# Reading a Helical Interface, One Substitution at a Time

The most distinctive residue of this site is a phenylalanine on a target helix. An alanine, a histidine and a glutamate follow it along the same helix, so greasy surface and charge lie side by side. The target is an antitoxin Xre/MbcA/ParS toxin-binding domain-containing protein from Pseudomonas, and the binder is an 81-residue minibinder.

Target sequence: MYIIRYALEGFDLRDVVNMISTSELYRESELVQLITGRSVRTVRRLLNSDEPTRLSRQQSMIAFQYAHTLESAIEVFHDQSSAEEWLNKATKWLNGYRPVALIESSLGYQSVDAYLHRIKYGVYQ

Starting binder: SLVKNMSIKTAIELAEAALEILEEEGDEDDEEPESILKTALEIFQRRVEKGDDSGKNKIIRFLMLVVLAIYEYVIEQKKNQ

Predicted starting complex, target first:
Amino acid sequence: MYIIRYALEGFDLRDVVNMISTSELYRESELVQLITGRSVRTVRRLLNSDEPTRLSRQQSMIAFQYAHTLESAIEVFHDQSSAEEWLNKATKWLNGYRPVALIESSLGYQSVDAYLHRIKYGVYQ
Amino acid sequence: SLVKNMSIKTAIELAEAALEILEEEGDEDDEEPESILKTALEIFQRRVEKGDDSGKNKIIRFLMLVVLAIYEYVIEQKKNQ
């Protein structure tokens, strides 16, 4: 009885936190709250319990969108530190938003992806 | 667990197998998992092209877990047809 966990029931909180655990954005609580809908303190308490916690489908999609966006940014900027710095910096080209703040919606996520593509290939604005 | 020992090339094989099944069926409800698999596949292929097959990166390991979950779902659904 092994049911699909990531496509239908949402992702395991521990797997998501493990994915973001090396990020400086993780320590600033905003990324944790964006993806999990919970405070860092609550997440740490849940991870110390015996019961697994699952994210909602919506929060699981935000986690996937973050993972894709960060990997794409690492490809553009050649290391994770530079990529994370870019993700957290407000930019005029994204209407003054920080890229990391846009990934919670499908439209914002697509905008960030398109902008990374333009940076990578040097497309004229 | 299984993902800790999985190579990126193995994850590519699972993603391709799942995609083949989903695209063959042409079900509109499969659009989200197809998009996820295609995105992950692109990321995995670029990593392998750069000589990285280890899957030690935590982002890559998370994407492997996602692919494995979709693959298991797809195989289970096909088994029930």

Structures and outcomes alike are computed, not measured; whether a substitution strengthens, weakens or preserves binding is a computational judgement.

The phenylalanine is the target's Phe64, followed by Ala67, His68 and Glu71. In the starting model, the binder meets this surface with two helices. From helix 2, Thr39 touches Phe64 and His68, Arg47 forms a salt bridge with Glu71, Arg46 pairs with Glu75, and Glu32 pairs with Arg57. From helix 3, Leu63 rests on Phe64, Ile59 on Ala67 and Leu70, and Phe62 fills a pocket lined by Phe11, Val16, Met19, Ala63 and Ala67. Farther along, Tyr73 meets Leu8 in a target loop.

Each variant below is compared with the current lead, which at first is this starting binder.

## 1. Arg47His and Ile59Phe

The Arg47His, Ile59Phe variant should bind the target far less tightly than the current lead, which stays in place. On helix 2, Arg47's salt bridge with the target's Glu71 becomes a hydrogen bond from His47. On helix 3, residue 59 trades Ala67 for Met19 and Gln80 while keeping Leu70. A likely factor is the weaker charge pairing, since histidine is often neutral, but the two substitutions are not separated.

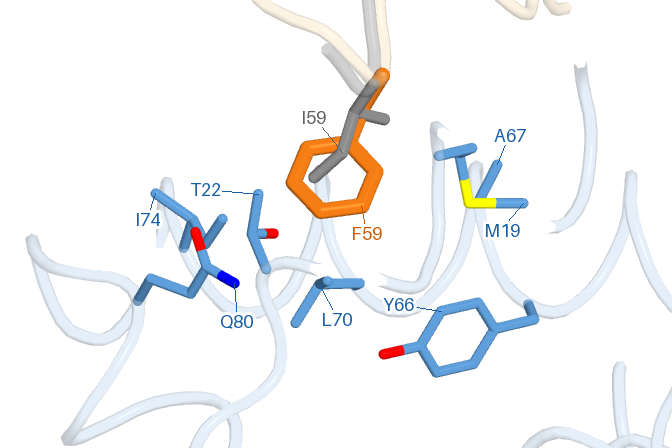
Close-up of Ile59Phe, with the old side chain gray, the new one orange, and target residues including Met19, Ala67, Leu70 and Gln80 blue. Only one of the repeated predictions is pictured each time, with dashes for its possible hydrogen bonds; a bond that most other predictions lack is treated as absent in the text.

## 2. Ile36Val, Arg46Tyr, Ile59Met and Tyr73Lys

Against the current lead, Ile36Val, Arg46Tyr, Ile59Met and Tyr73Lys together likely lose on binding, and by a wide margin. The starting binder remains the lead. Ile36 had touched the target's Met61 and Phe64, and Arg46 had paired with Glu75; neither replacement keeps a steady contact. Met59 reaches more of the target than Ile59 did, adding Met19 and Glu71, while Lys73 moves from Leu8 to Ala7. The whole binder also shifts. Losing a positive charge opposite Glu75 may contribute, though four changes at once hide the cause.

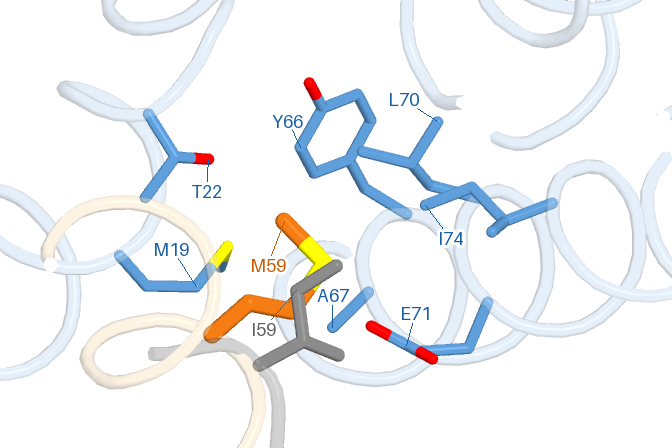
Close-up of Ile59Met beside the target's Met19, Ala67, Leu70 and Glu71.

## 3. Thr39Ile, Ile59Leu, Leu63Phe and Lys78Leu

With Thr39Ile, Ile59Leu, Leu63Phe and Lys78Leu installed, the binder is predicted to prove clearly superior, and all four substitutions carry forward as the current lead. Ile39 keeps Thr39's place against the target's Phe64 and His68. Leu59 adds Met19 and Glu71 to Ala67 and Leu70, and Phe63 extends from Phe64 to Ala67 and His68. Leu78, like Lys78, has no steady contact. The added apolar surface plausibly suits this greasy patch, but the gain belongs to the set.

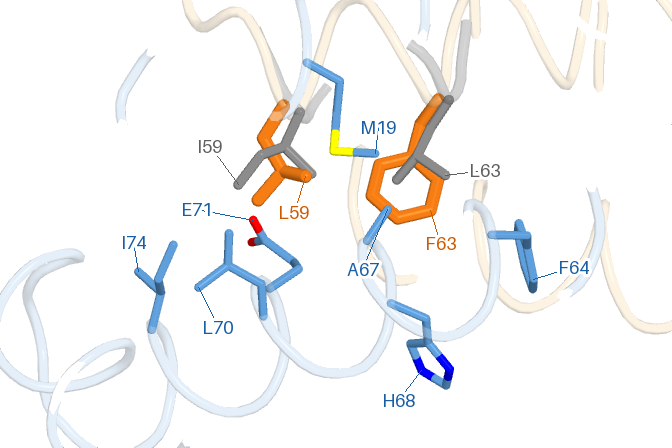
Close-up of Ile59Leu and Leu63Phe beside the target's Met19, Phe64, Ala67, His68 and Glu71.

## 4. Lys58Ile and Leu59Gln

The Lys58Ile, Leu59Gln variant should bind the target less tightly than the current lead, a plain loss that leaves the lead unchanged. Both positions are on helix 3. Lys58 had hydrogen-bonded to the target's Ser21 and touched Thr22; Ile58 keeps only Thr22. Leu59 had covered Met19, Ala67, Leu70 and Glu71; Gln59 keeps only Leu70. A polar side chain probably suits this largely apolar surface less well, though Lys58Ile may share the blame.

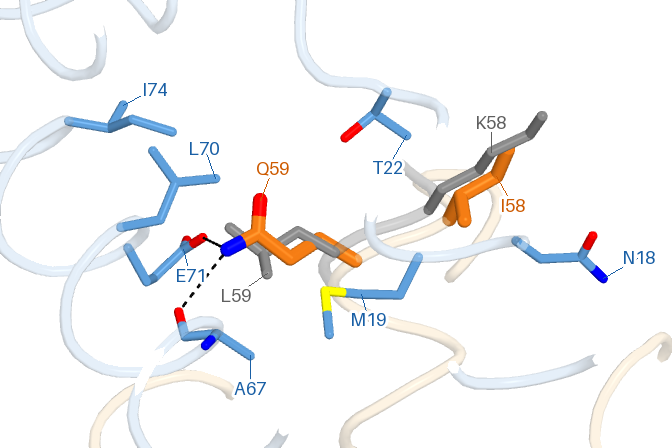
Close-up of Lys58Ile and Leu59Gln beside the target's Met19, Thr22, Ala67, Leu70 and Glu71.

## 5. Asp29Glu, Glu32Met, Lys58Ile and Leu59Lys

Against the current lead, Asp29Glu, Glu32Met, Lys58Ile and Leu59Lys together likely lose on binding, again plainly, and none is kept. Lys59 holds on to the target's Leu70 and gains a hydrogen bond to Gln80, but gives up Met19, Ala67 and Glu71. Ile58 again lacks the Ser21 hydrogen bond. Met32 swaps Tyr6 for Arg57 while staying on Met61, and loop residue 29 loses a marginal touch on Met1. Replacing an apolar side chain with a charged one at 59 is a plausible weakness, but Lys58Ile is present here too, so neither position is isolated.

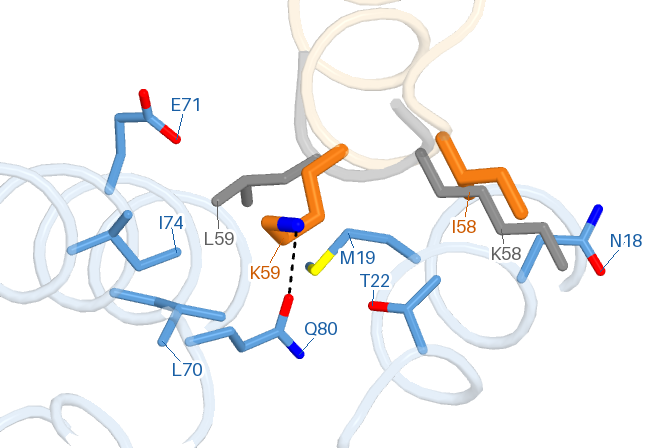
Close-up of Lys58Ile and Leu59Lys beside the target's Met19, Thr22, Leu70, Glu71 and Gln80.

## 6. Glu32Asn, Pro33Arg, Phe62Tyr and Tyr73Met

With Glu32Asn, Pro33Arg, Phe62Tyr and Tyr73Met installed, the binder is predicted to prove plainly inferior, so the lead stands. Glu32, on helix 2, had touched the target's Tyr6 and Met61; Asn32 holds neither. Arg33 only grazes Ala7 and Leu8. On helix 3, Tyr62 keeps Phe11, Met19 and Ala67, gains Val16 and drops Ala63, while Met73 keeps Ala7 but not Ile4. The shorter side chain at 32 may explain its lost contacts; how much each substitution costs is unknown.

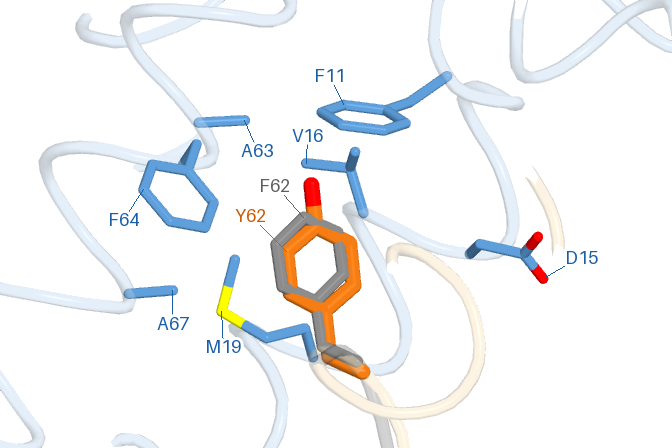
Close-up of Phe62Tyr beside the target's Phe11, Val16, Met19, Ala63 and Ala67.

## 7. Asp29Glu, Ile39Phe, Leu59Ala and Phe63Trp

The Asp29Glu, Ile39Phe, Leu59Ala, Phe63Trp variant should bind the target about as well as the current lead, which is retained. Trp63 keeps the target's Phe64, Ala67 and His68 and adds Glu71. Phe39 leaves Phe64 for Glu71 and Ser72 while keeping His68. Ala59 merely brushes the surface, and the binder shifts, losing Arg47's salt bridge with Glu71. Larger aromatic rings at 39 and 63 may offset what the small alanine gives up.

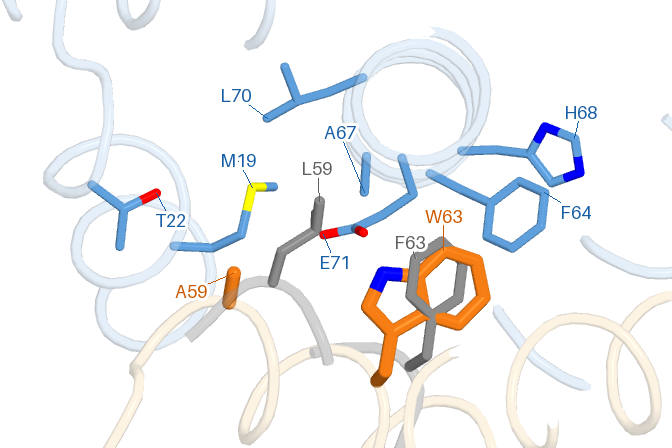
Close-up of Leu59Ala and Phe63Trp beside the target's Met19, Phe64, Ala67, His68 and Glu71.

## 8. Asp29Leu and Phe63Thr

Against the current lead, Asp29Leu with Phe63Thr likely loses on binding, and heavily; neither is adopted. Phe63 had covered the target's Phe64, Ala67 and His68, whereas Thr63 makes no steady contact. Leu29 loses only Asp29's faint touch on Met1. The binder shifts, with Ile43 now meeting His68 and Phe62 meeting Val16. The small, partly polar threonine probably cannot replace the ring's apolar surface, although the substitutions are tested only as a pair.

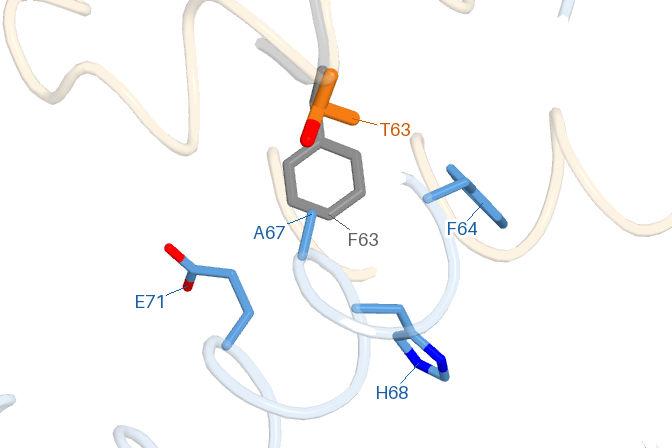
Close-up of Phe63Thr beside the target's Phe64, Ala67, His68 and Glu71.

## 9. Ala69Gln and Tyr73Lys

With Ala69Gln and Tyr73Lys installed, the binder is predicted to prove clearly superior, and the pair joins the current lead. Both residues lie on helix 3, facing the target's loop. Ala69 had no steady contact; Gln69's side chain hydrogen-bonds to the backbone of Glu9. Tyr73 had touched Ile4 and Ala7; Lys73 keeps Ile4 and forms a salt bridge with Glu9. Opposite charges at 73 offer a plausible reason, but the two contributions cannot be divided.

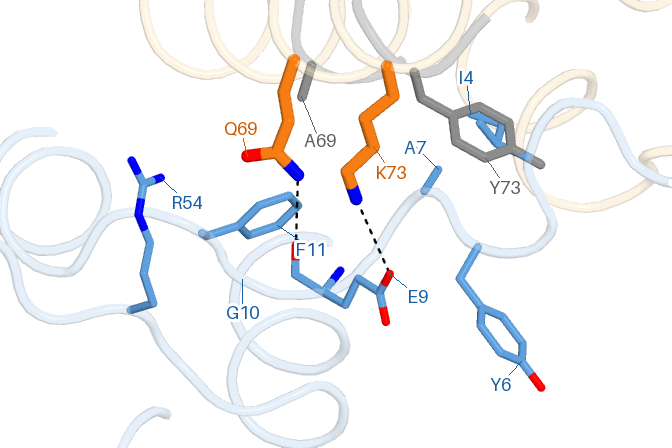
Close-up of Ala69Gln and Tyr73Lys beside the target's Ile4, Ala7 and Glu9.

## 10. Asp29Asn and Ser35Phe

The Asp29Asn, Ser35Phe variant should bind the target about as well as the current lead, so the lead is unchanged. Asn29 settles against the target's Tyr2, which Asp29 only grazes, and neighbouring Asp27 touches Tyr2 as well. On helix 2, neither Ser35 nor Phe35 has a steady contact. The small gain at the loop apparently adds little.

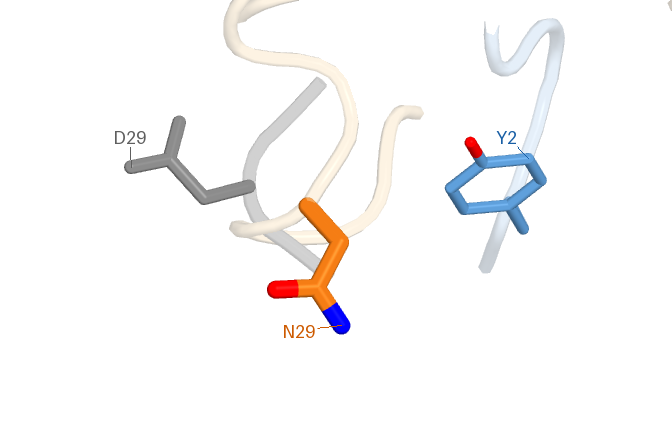
Close-up of Asp29Asn beside the target's Tyr2.

## 11. Glu25Arg and Asp29Ala

Against the current lead, Glu25Arg with Asp29Ala likely ties on binding, and the lead is kept. Glu25, on helix 1, rests on the target's Ile3; Arg25 only brushes it. Residue 29 makes the same faint touch on Tyr2 either way. Reversing the charge at 25 probably matters little because its partner, isoleucine, is uncharged.

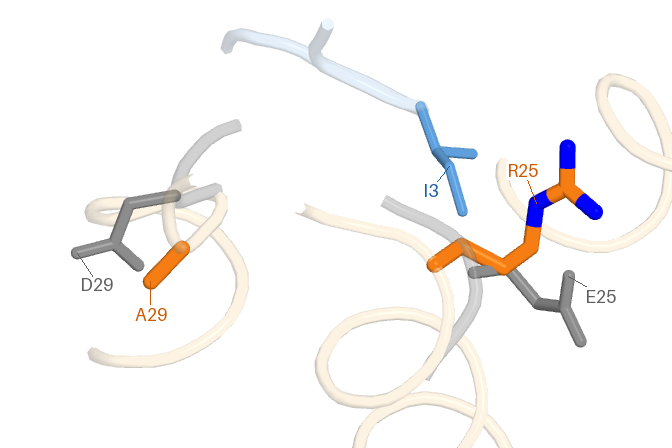
Close-up of Glu25Arg and Asp29Ala beside the target's Ile3.

## 12. Ile36Val and Leu59Met

With Ile36Val and Leu59Met installed, the binder is predicted to prove roughly equivalent, and the lead does not change. Val36 preserves every contact of Ile36, on the target's Ala7, Leu8 and Phe64. Met59 keeps Met19, Ala67 and Glu71 but releases Leu70, and Phe63 loses His68. Both replacements remain apolar, which probably helps preserve the fit.

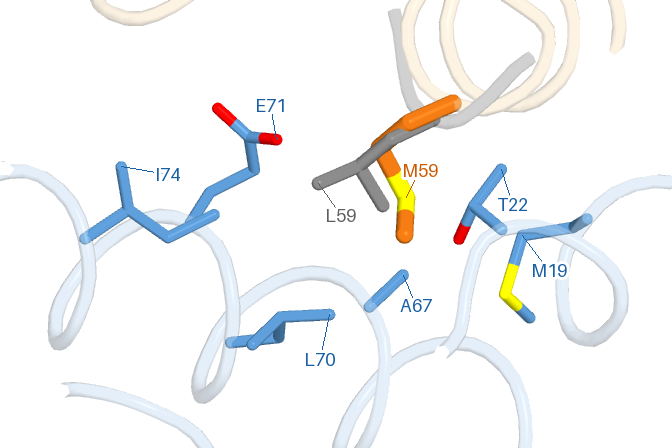
Close-up of Leu59Met beside the target's Met19, Ala67, Leu70 and Glu71.

## 13. Ile36Trp and Leu65Lys

The Ile36Trp, Leu65Lys variant should bind the target about as well as the current lead, which stays. Trp36 keeps the target's Leu8 and Phe64, gives up Ala7 and adds Phe11 and Met61. On helix 3, Lys65 stays against Asp15 and gains a salt bridge with it. These additions are chemically sensible, yet the contacts do not show why they bring no net benefit.

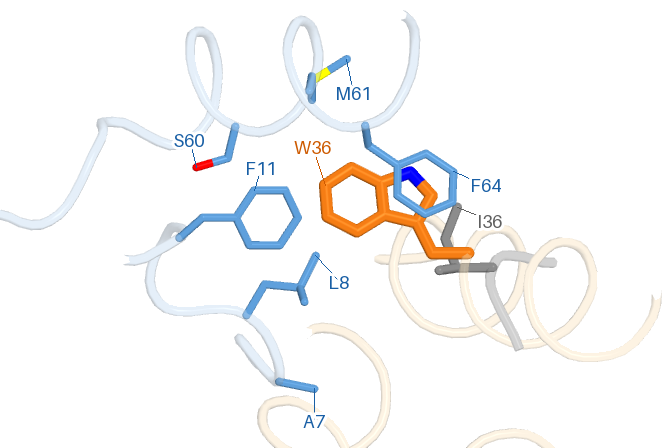
Close-up of Ile36Trp beside the target's Ala7, Leu8, Phe11, Met61 and Phe64.

## 14. Ile43Val and Lys56Tyr

Against the current lead, Ile43Val with Lys56Tyr likely loses on binding by a large margin, and the lead survives. In the lead, Ile43 on helix 2 touches the target's Glu71, while Lys56, in a loop, has no steady contact. The prediction for the variant does not settle on a trustworthy placement, so its new contacts cannot be read. Nothing in the lead's contacts explains so large a drop.

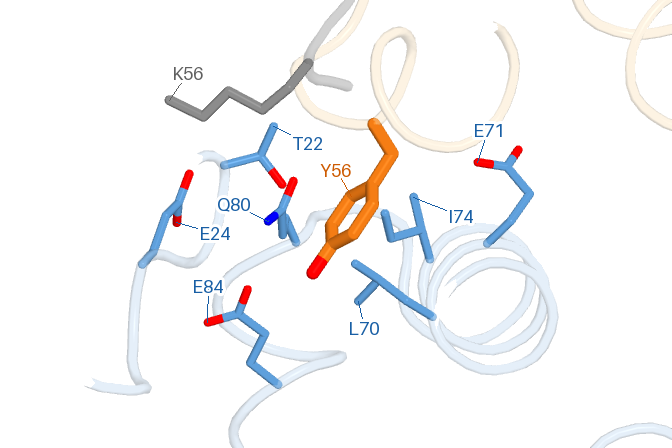
Close-up of Lys56Tyr, with the variant laid onto the earlier design's pose, near the target's Thr22, Leu70, Glu71 and Gln80.

## 15. Gly26Gln, Val66Ile, Gln69Arg and Lys73Arg

With Gly26Gln, Val66Ile, Gln69Arg and Lys73Arg installed, the binder is predicted to prove about equivalent, and the lead remains. Arg69 keeps the hydrogen bond to the backbone of the target's Glu9. Arg73 stays on Ile4 but exchanges the Glu9 salt bridge for a hydrogen bond to the backbone of Tyr6. Ile66 adds Phe64 to Phe11, while Gln26 loses faint loop touches. Similar polar character at 69 and 73 may explain the tie.

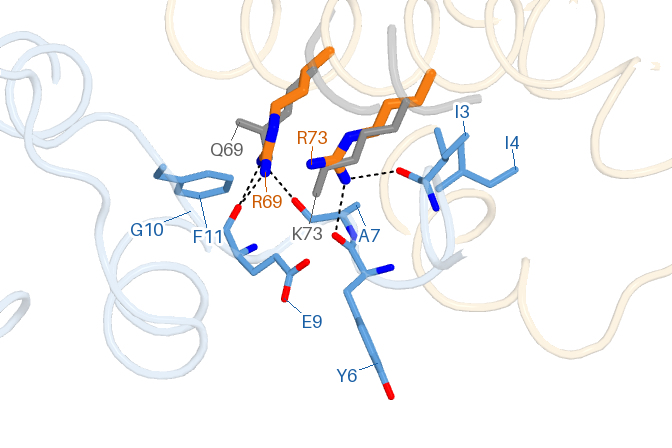
Close-up of Gln69Arg and Lys73Arg beside the target's Ile4, Tyr6 and Glu9.

## 16. Glu28Asn, Asp30Glu, Lys56Arg and Lys73Met

The Glu28Asn, Asp30Glu, Lys56Arg, Lys73Met variant should bind the target about as well as the current lead, so nothing is carried forward. Met73 cannot form Lys73's salt bridge with the target's Glu9, but still touches Glu9 and gains Tyr6. Glu30 also rests on Tyr6. Residues 28 and 56 have no steady contact before or after. New apolar contact may compensate for the lost charge pairing.

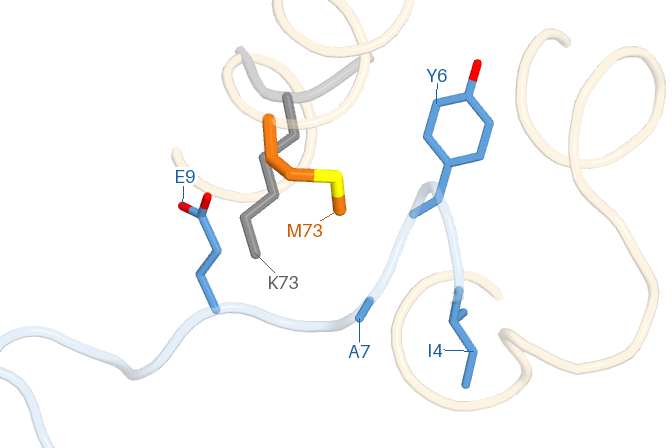
Close-up of Lys73Met beside the target's Ile4, Tyr6, Ala7 and Glu9.

## 17. Ile60Phe and Phe63Tyr

Against the current lead, Ile60Phe with Phe63Tyr likely loses on binding, plainly rather than drastically, and the lead is kept. Tyr63 retains the target's Phe64, Ala67 and Glu71 and gains a hydrogen bond to Ala67's backbone, but loses His68. Phe60 drops Ile60's slight touch on Glu71. Tyrosine's added polar group may suit this greasy patch less well, though Ile60Phe could equally be responsible.

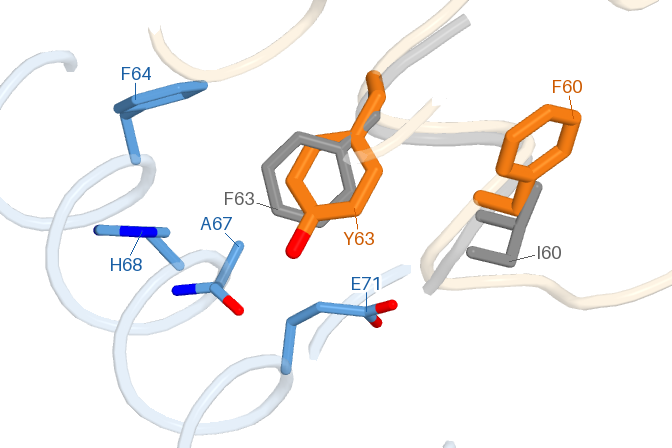
Close-up of Ile60Phe and Phe63Tyr beside the target's Phe64, Ala67, His68 and Glu71.

## 18. Asp27Glu and Ile39Met

With Asp27Glu and Ile39Met installed, the binder is predicted to prove about equivalent, and the lead is unchanged. Asp27, in a loop, hydrogen-bonds to the backbone of the target's Met1; Glu27 does not. Met39 keeps Phe64 but loses His68. Methionine's apolar character probably preserves enough of the fit on helix 2.

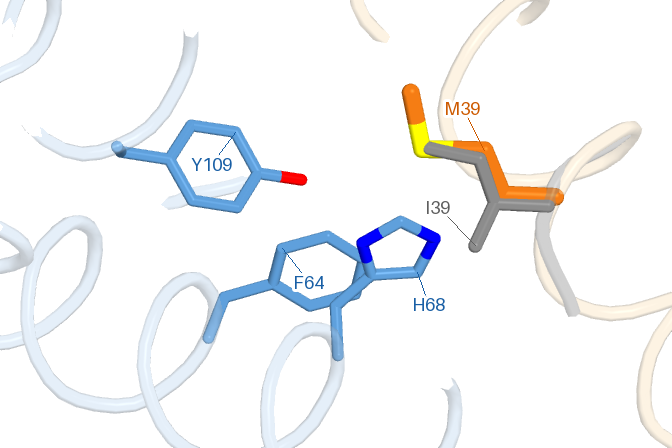
Close-up of Ile39Met beside the target's Phe64 and His68.

## The resulting design

The overall best is the variant that added Ala69Gln and Tyr73Lys to the four earlier substitutions Thr39Ile, Ile59Leu, Leu63Phe and Lys78Leu. It is predicted to bind far more tightly than the starting binder.

Final binder: SLVKNMSIKTAIELAEAALEILEEEGDEDDEEPESILKIALEIFQRRVEKGDDSGKNKLIRFFMLVVLQIYEKVIEQLKNQ

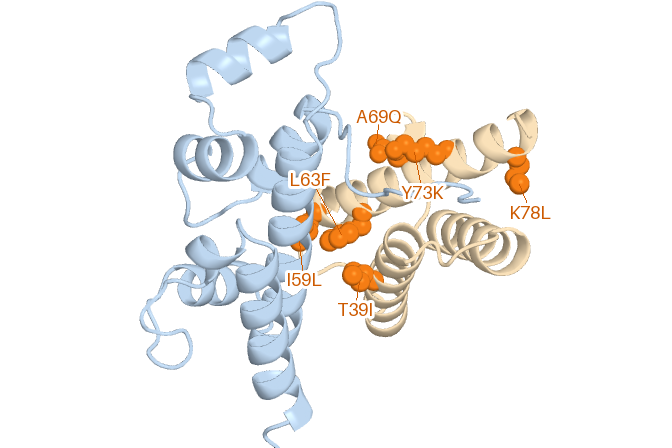
The whole final complex, with the target pale blue, the binder pale orange, and the side chains that differ from the start shown as orange spheres.

## What this target wants from a binder

The predictions favor a broad apolar contact centred on the target's Phe64, Ala67 and His68. Binder position 63 carries much of it and does best with a large aromatic side chain: phenylalanine serves well and tryptophan is tolerated in company, while threonine coincides with a heavy loss. Tyrosine also accompanies a loss, though not in isolation. Positions 36 and 39 accept several apolar side chains. Position 59 favors leucine or methionine in the improved binder; glutamine and lysine look risky, but both were tried alongside Lys58Ile. Phenylalanine at 62 fits its pocket, and the evidence against tyrosine there is confounded.

Around this core, the predictions favor polar partners. Arginines at 46 and 47 suit the target's acidic Glu75 and Glu71, and the variants that replace them fare badly, always with other changes present. Lysine at 58 can reach Ser21. At 69, a side chain able to hydrogen-bond to Glu9's backbone looks useful. Lysine at 73 can pair with Glu9, yet arginine and methionine sit in variants that tie, so that salt bridge does not appear indispensable.

Loop position 29 seems permissive. The combination of Ile43Val and Lys56Tyr is best avoided, even though its contacts do not reveal why.